Researcher: The target is a STAS domain-containing protein from Gammaproteobacteria: MLEIKQNGAVLQFVGELNCHTVVAHWPFKLLATMPKQAVFDLGGLLHVDTAGLAWLIQQLAKAQQLGISLKFQQMPEQLRSLANVSDVLALLPTD

The starting nanobody is: DVQLVESGGGLVQPGGSLRLSCAASESIASINSLAWYRQGPGEQRELVAVILRGGNTIYADSVKGRFTISRDNAKNMVYLLMSNLRPEDTAVYYCNRGFERPWGQGTQVTVSS

Modeller: All structures and outcomes here are computed rather than measured, so every statement about binding is a prediction.

Researcher: Numbering sequentially along each chain, what does p.Arg97Asp in the binder's CDR3 do?

Modeller: It is predicted to destabilize the complex greatly. Arg97 only grazes target Leu46, yet with aspartate the binder cannot be placed reliably. That faint contact doesn't explain the loss, though reversing the charge might disturb the loop. The starting design remains the incumbent.

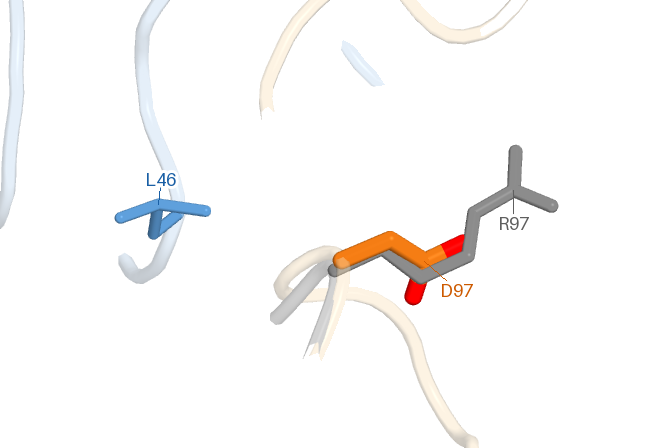
The p.Arg97Asp mutant is laid onto the earlier pose near target Leu46, with the old side chain gray, the new one orange and the target's residues blue. Only one of the repeated predictions is pictured each time, with dashes for its possible hydrogen bonds; the text follows the consensus of the predictions, so the two can differ.

Researcher: What about p.Ala35Met/p.Thr57Asp, in CDR1 and CDR2?

Modeller: Strong destabilization is predicted, and no dependable binding arrangement emerges. In the incumbent, Ala35 rests against target Leu46, and the backbone of Thr57 hydrogen-bonds to target Lys5. Methionine may be too long for the space beside that leucine, but the two effects can't be separated.

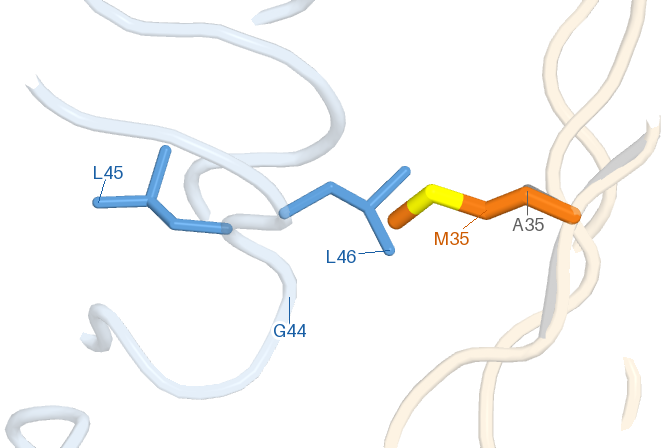
The p.Ala35Met substitution is overlaid on the earlier pose beside target Gly44, Leu45 and Leu46.

Researcher: How does p.Ile58Lys/p.Phe99Tyr, in CDR2 and CDR3, fare?

Modeller: This mutant is predicted to destabilize the complex severely. Lys58 keeps isoleucine's contacts with target Met1 and Glu3 but loses Val14. Phe99 lies against target Leu45, Leu46, His47, Val48, Pro76 and Gln78, whereas Tyr99 retains only the His47 contact and a backbone hydrogen bond to Leu46. Binder Thr57 also loses its bond to target Lys5.

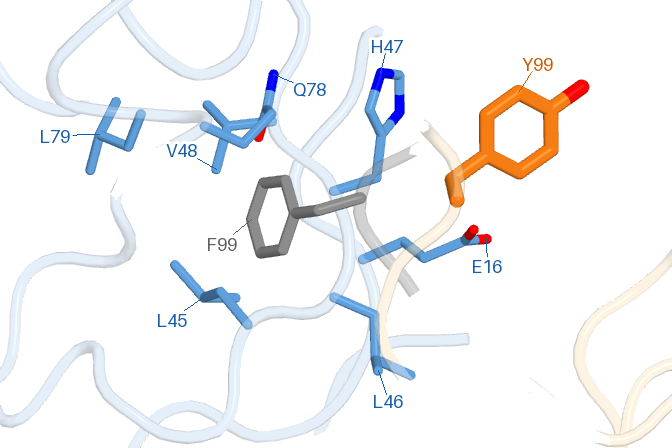
The p.Phe99Tyr substitution is shown with target residues including Glu16, Leu46, His47 and Gln78.

Researcher: And p.Phe99Tyr alone?

Modeller: It is predicted to destabilize the complex, though less than the pair, which suggests Lys58 adds its own cost. Tyr99 keeps most of the ring's packing and hydrogen-bonds to the backbone of target Leu45, but loses Val48. The new bond may not repay the cost of putting a hydroxyl in a partly nonpolar site.

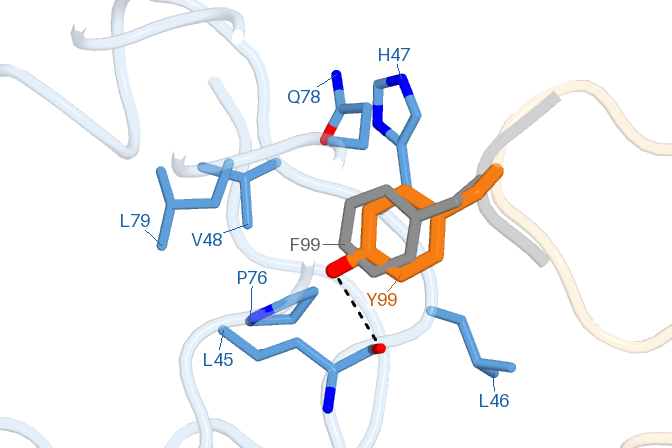
The p.Phe99Tyr substitution appears among target Leu45, Leu46, His47, Val48, Pro76 and Gln78.

Researcher: What happens with p.Ile58Ser in CDR2?

Modeller: Serine is predicted to stabilize the complex, and this mutant becomes the incumbent. Ser58 gives up target Met1, stays against Glu3 and Val14, and adds a hydrogen bond to Glu3. A small hydroxyl-bearing residue plausibly suits that strand's carboxylate better than a branched hydrocarbon does. Binder framework residue Leu47 also gains contact with target Gly15.

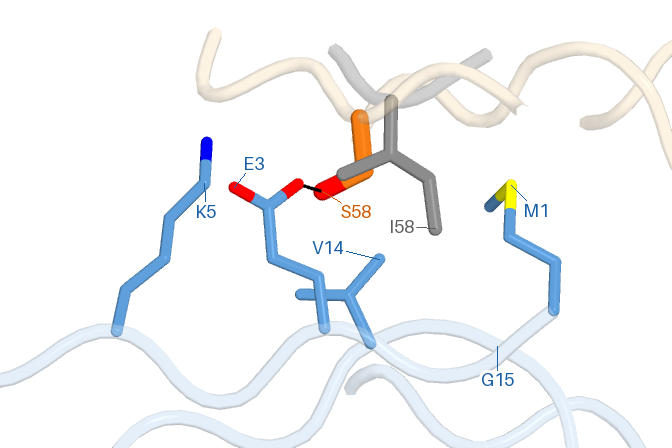
The p.Ile58Ser substitution is shown with target Met1, Glu3, Lys5, Val14 and Gly15.

Researcher: On that background, what does p.Arg97Glu do?

Modeller: The prediction is a much less stable complex. The binder sits differently, and Glu97 brushes target Gln58 where arginine brushes Leu46. As with aspartate, an acidic side chain here costs more than the direct contacts can explain.

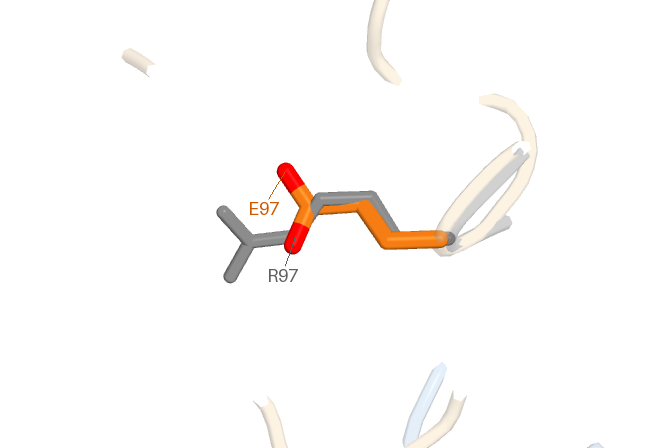
The p.Arg97Glu substitution is shown with the old binder laid onto the new pose and no target residue near enough to draw.

Researcher: How about p.Ser58Phe?

Modeller: Phenylalanine is predicted to destabilize the complex. The ring touches target Glu3, Lys5 and Val14 but cannot make serine's hydrogen bond. Nearby, binder Leu52 loses target Gln12 and Gly44, and binder Asn56 loses its hydrogen bond to Gln12. The added bulk seems to unsettle the rest of CDR2.

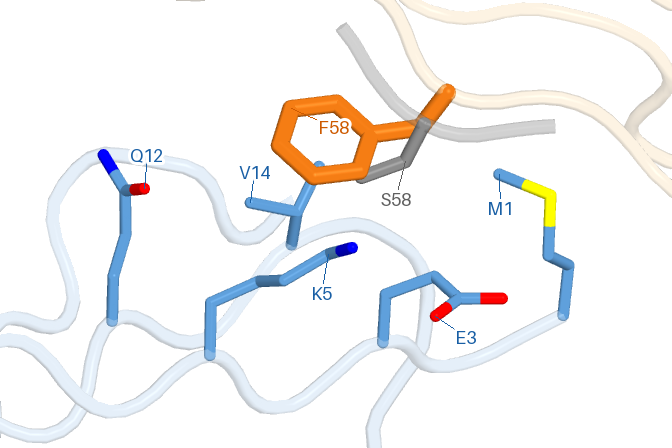
The p.Ser58Phe substitution appears with target Met1, Glu3, Lys5, Gln12 and Val14.

Researcher: What comes of p.Ser58Ile/p.Phe99Ala?

Modeller: Together they are predicted to destabilize the complex sharply. Ile58 regains target Met1 but forfeits the bond to Glu3. Ala99 keeps the backbone bond to target Leu46 and touches His47, while the ring's other packing disappears. Binder Tyr37 gains a hydrogen bond to target Glu16, but binder Ser33 and Leu52 lose their links to target Gly43 and Gly44, respectively. Ile58 alone carries a smaller penalty, so removing the ring probably contributes.

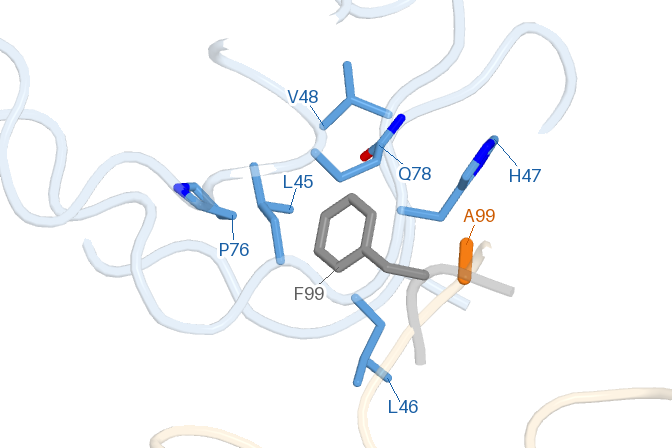
The p.Phe99Ala substitution is shown beside target Leu45, Leu46, His47, Val48, Pro76 and Gln78.

Researcher: And p.Asn56Met/p.Ser58Pro, both in CDR2?

Modeller: Destabilization is predicted. Met56 lies against target Lys5 and Val14, and Pro58 against target Met1, Glu3 and Val14, but the hydrogen bonds to Gln12 and Glu3 are gone. Binder Ser33 also loses its bond to target Gly43, and binder Leu52 parts from target Gln12 and Gly44. Nonpolar packing appears a poor exchange here.

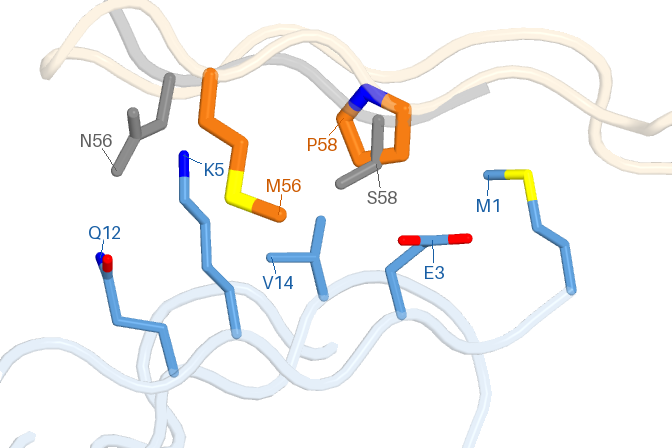
The p.Asn56Met/p.Ser58Pro substitutions appear with target Met1, Glu3, Lys5, Gln12 and Val14.

Researcher: What does p.Arg97Met give?

Modeller: A large predicted destabilization. The binder adopts another pose, in which Met97 has no lasting contact with the target. Methionine is long and neutral, so the trouble at this position goes beyond introducing negative charge. Arginine may support the binding shape of CDR3 indirectly.

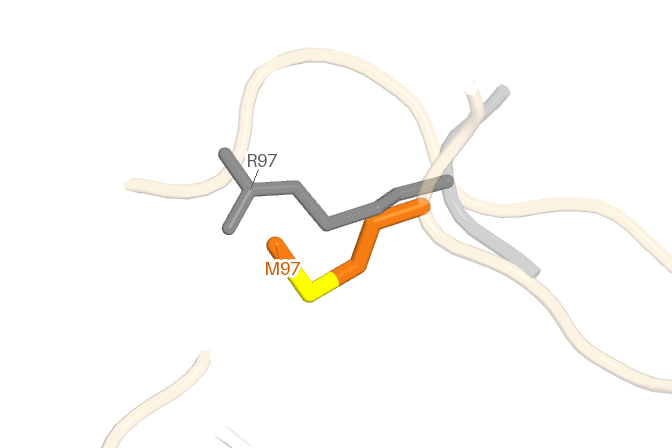
The p.Arg97Met substitution is shown with the old binder overlaid on the new pose and no target residue within drawing range.

Researcher: How does p.Leu52Ile/p.Ser58Val in CDR2 compare with the incumbent?

Modeller: It is predicted to destabilize the complex. Ile52 holds target Gln12 and Val14 but not Gly44. Val58 touches target Met1, Glu3 and Val14 without serine's hydrogen bond, and binder Leu47 loses target Gly15. This fits a preference for serine at 58, although either substitution could be responsible.

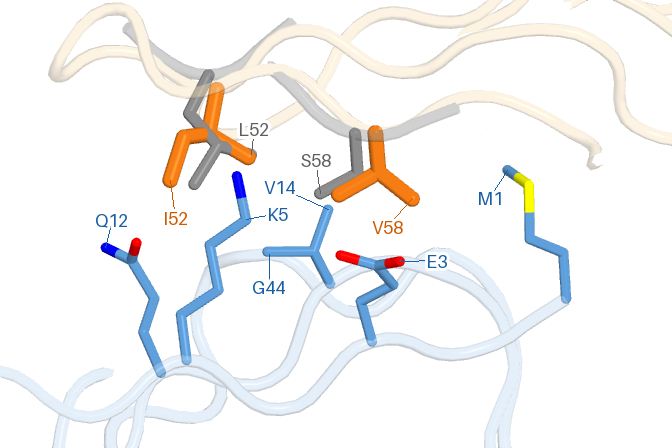
The p.Leu52Ile/p.Ser58Val substitutions are shown with target Met1, Glu3, Gln12, Val14 and Gly44.

Researcher: What about p.Asn32Thr/p.Phe99Asp, in CDR1 and CDR3?

Modeller: The complex is predicted to be heavily destabilized, with no trustworthy placement of the binder. In the incumbent, Asn32 hydrogen-bonds to the backbone of target Gly43, and Phe99 covers the patch around target Leu45 and Pro76. Aspartate could cover little of that and might be repelled by target Glu16, but its share is unknown.

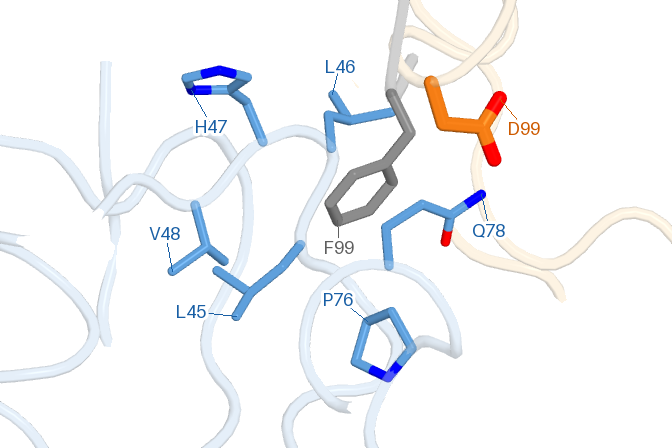
The p.Phe99Asp substitution is laid onto the earlier pose near target Leu45, Leu46, His47, Pro76 and Gln78.

Researcher: And p.Arg97Val/p.Phe99Leu?

Modeller: This pair is predicted to destabilize the complex greatly, leaving the pose too uncertain to read new contacts. Leucine is hydrophobic but lacks the flat ring that spreads over the target's Leu46 loop. Given the single substitutions at 97, losing arginine could be enough by itself.

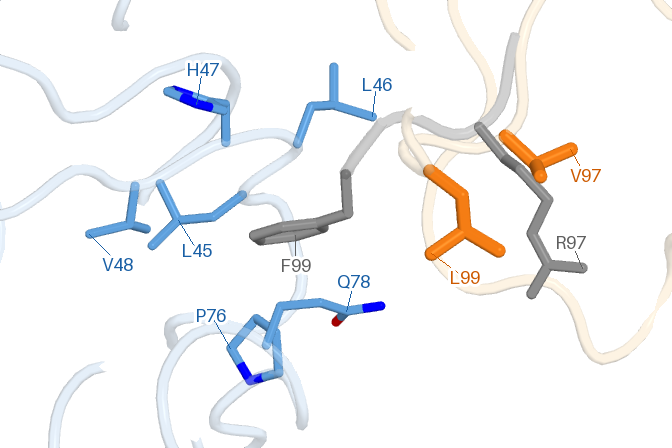
The p.Arg97Val/p.Phe99Leu substitutions are laid onto the earlier pose beside target Leu45, Leu46, His47, Pro76 and Gln78.

Researcher: What is the result of p.Ala35Trp/p.Arg97Phe?

Modeller: Severe destabilization is predicted. The binder docks differently, and both positions leave target Leu46: Trp35 meets target Trp26 and Ala54, while Phe97 finds no consistent partner. Tryptophan probably cannot fit where alanine does, although the missing arginine confounds that reading.

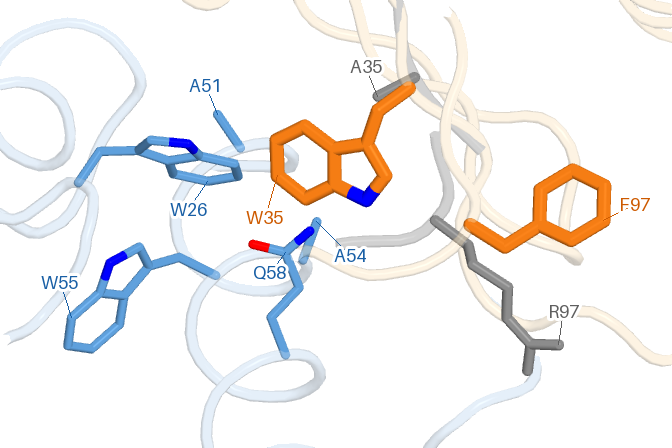
The p.Ala35Trp/p.Arg97Phe substitutions appear with target Trp26, Ala51, Ala54, Trp55 and Gln58, with the old binder laid onto the new pose.

Researcher: How does p.Asn56Ser/p.Phe99Arg fare?

Modeller: It is predicted to stabilize the complex, and both substitutions join Ser58 in the incumbent. Ser56 hydrogen-bonds to target Lys5 in place of Gln12. Arg99 gives up most of the ring's packing, keeps target His47 and the backbone bond to Leu46, and forms a salt bridge with Glu16. Elsewhere, binder Tyr37 and Glu100 gain hydrogen bonds to target Glu16 and His47, respectively, and binder Ala60 reaches target Met1. This polar network plausibly outweighs the lost packing, though this mutant alone cannot divide the credit.

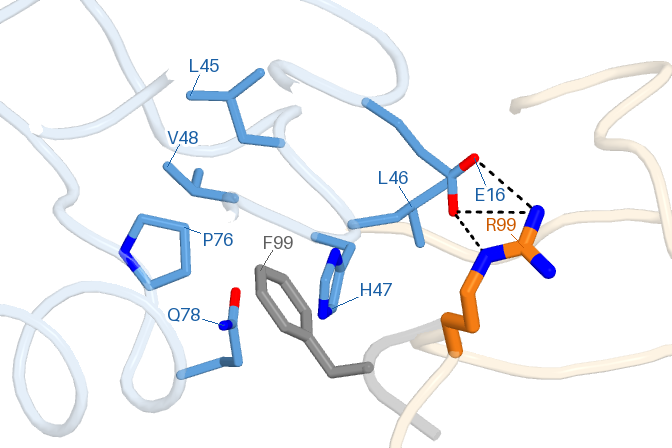
The p.Phe99Arg substitution is shown with target Glu16, Leu45, Leu46, His47, Pro76 and Gln78.

Researcher: What about p.Ser33Ala/p.Glu100Leu, in CDR1 and CDR3?

Modeller: Stabilization is predicted, so both are carried forward. Ser33 touches target Leu46, and alanine adds Gly44. Leu100 loses glutamate's hydrogen bond to target His47, but still lies against it and also reaches Gln78. Both nonpolar side chains may fit these surfaces more snugly, and either could supply the gain.

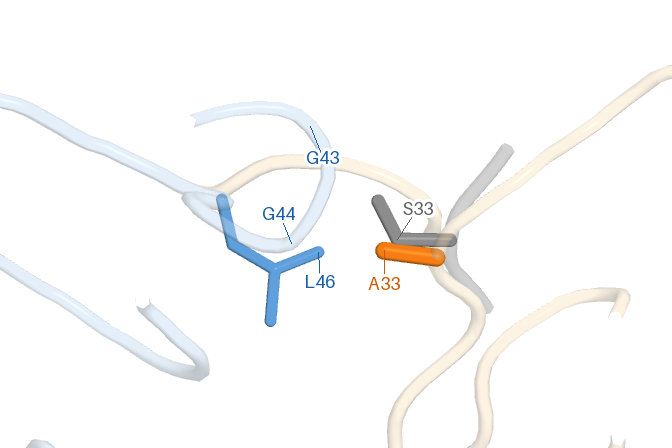
The p.Ser33Ala substitution appears beside target Gly43, Gly44 and Leu46.

Researcher: What happens with p.Ala35Val/p.Ser58Thr?

Modeller: These are predicted to destabilize the complex strongly, and no reliable pose results. Both add a branch close to the backbone, where Ala35 meets target Leu46 and Ser58 bonds to target Glu3. Threonine keeps a hydroxyl, so crowding is a reasonable guess, at either position or both.

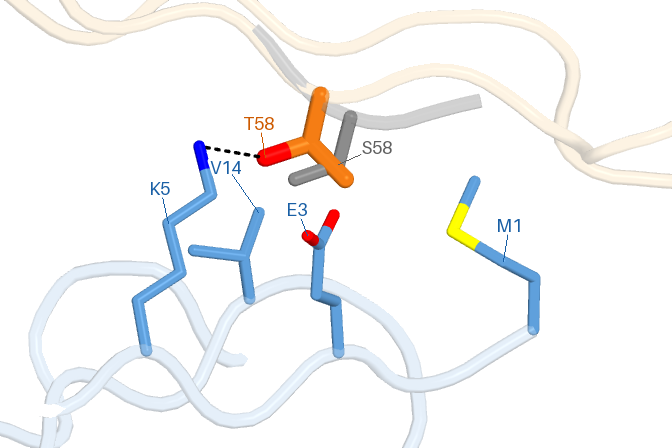
The p.Ser58Thr substitution is shown with target Met1, Glu3, Lys5 and Val14.

Researcher: And the reversion p.Arg99Phe?

Modeller: Restoring phenylalanine is predicted to destabilize the complex greatly. The ring recovers packing against target Leu45, Leu46, Pro76 and Gln78, but the Glu16 salt bridge vanishes, and binder Leu100 loses target His47. This isolates arginine's value in the present background, and suggests that charge pairing matters more here than broad aromatic contact.

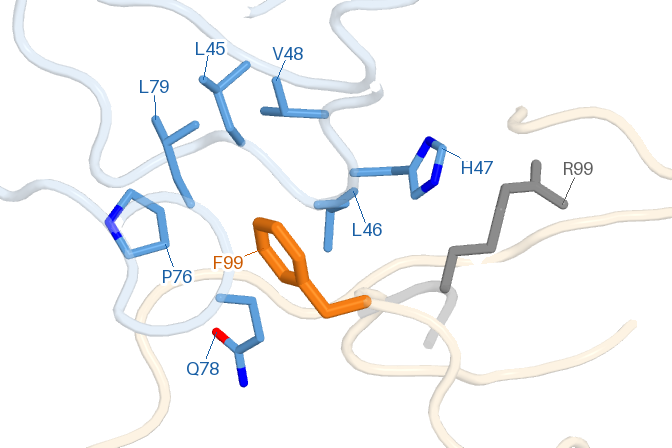
The p.Arg99Phe substitution appears among target Leu45, Leu46, His47, Pro76 and Gln78.

Researcher: What does p.Arg99His do?

Modeller: Histidine is predicted to destabilize the complex, so Arg99 stays. His99 keeps the backbone bond to target Leu46 and rests against Leu46, Pro76 and Gln78, but loses His47 and the bridge to Glu16. Being shorter and mostly uncharged at neutral pH, it probably cannot stand in for arginine.

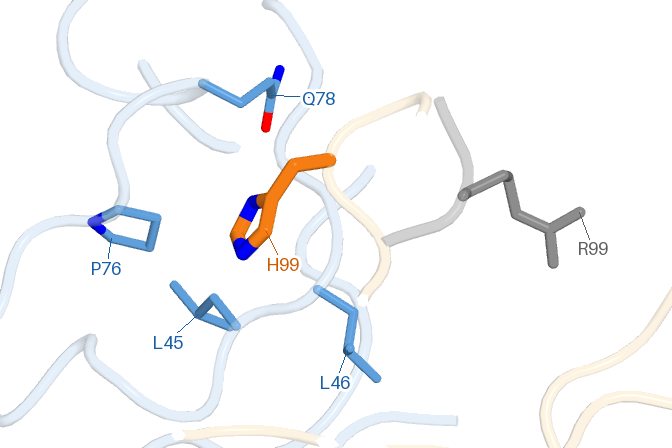
The p.Arg99His substitution is shown with target Leu45, Leu46, Pro76 and Gln78, with the old binder laid onto the new pose.

Researcher: Which design is best overall?

Modeller: The one carrying p.Ser33Ala/p.Asn56Ser/p.Ile58Ser/p.Phe99Arg/p.Glu100Leu. Together these are predicted to stabilize the complex greatly relative to the start, and the interface is modelled with confidence. Its sequence is: DVQLVESGGGLVQPGGSLRLSCAASESIASINALAWYRQGPGEQRELVAVILRGGSTSYADSVKGRFTISRDNAKNMVYLLMSNLRPEDTAVYYCNRGRLRPWGQGTQVTVSS

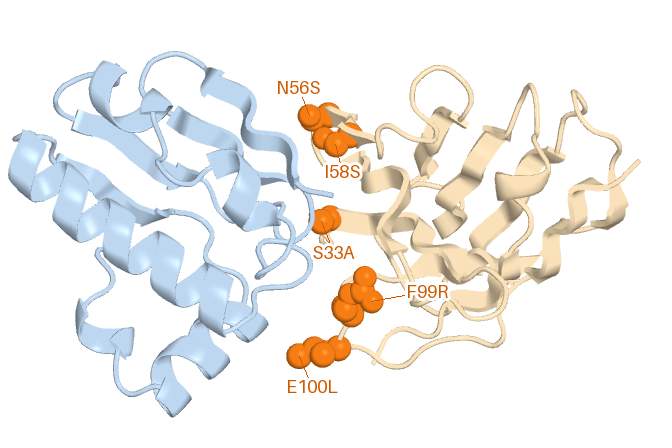
The whole final complex is shown with the target pale blue, the binder pale orange and the side chains that differ from the start as orange spheres.

Researcher: What does this target want from a binder?

Modeller: The predictions favor a nonpolar center bordered by well-matched polar groups. Binder Ala33, Ala35, Leu47 and Val50 gather around target Leu46, while binder Val50 and Leu52 cover target Val14. In CDR2, they favor a small hydrogen-bonding serine at 58 for target Glu3, with binder Ser56 and the Thr57 backbone engaging target Lys5. In CDR3, they favor a long, positive arginine at 99, which joins binder Tyr37 at target Glu16, and leucine at 100 against target His47 and Gln78. The support for binder Ala33, Ser56 and Leu100 comes only from paired substitutions.

The predictions argue against replacing binder Arg97, however little it touches the target, and against bulky or nonpolar residues at 58. Enlarging binder Ala35 also looks risky, though that evidence comes entirely from pairs. Above all, they favor keeping the polar bonds to target Glu3 and Glu16 over trading them for more packing.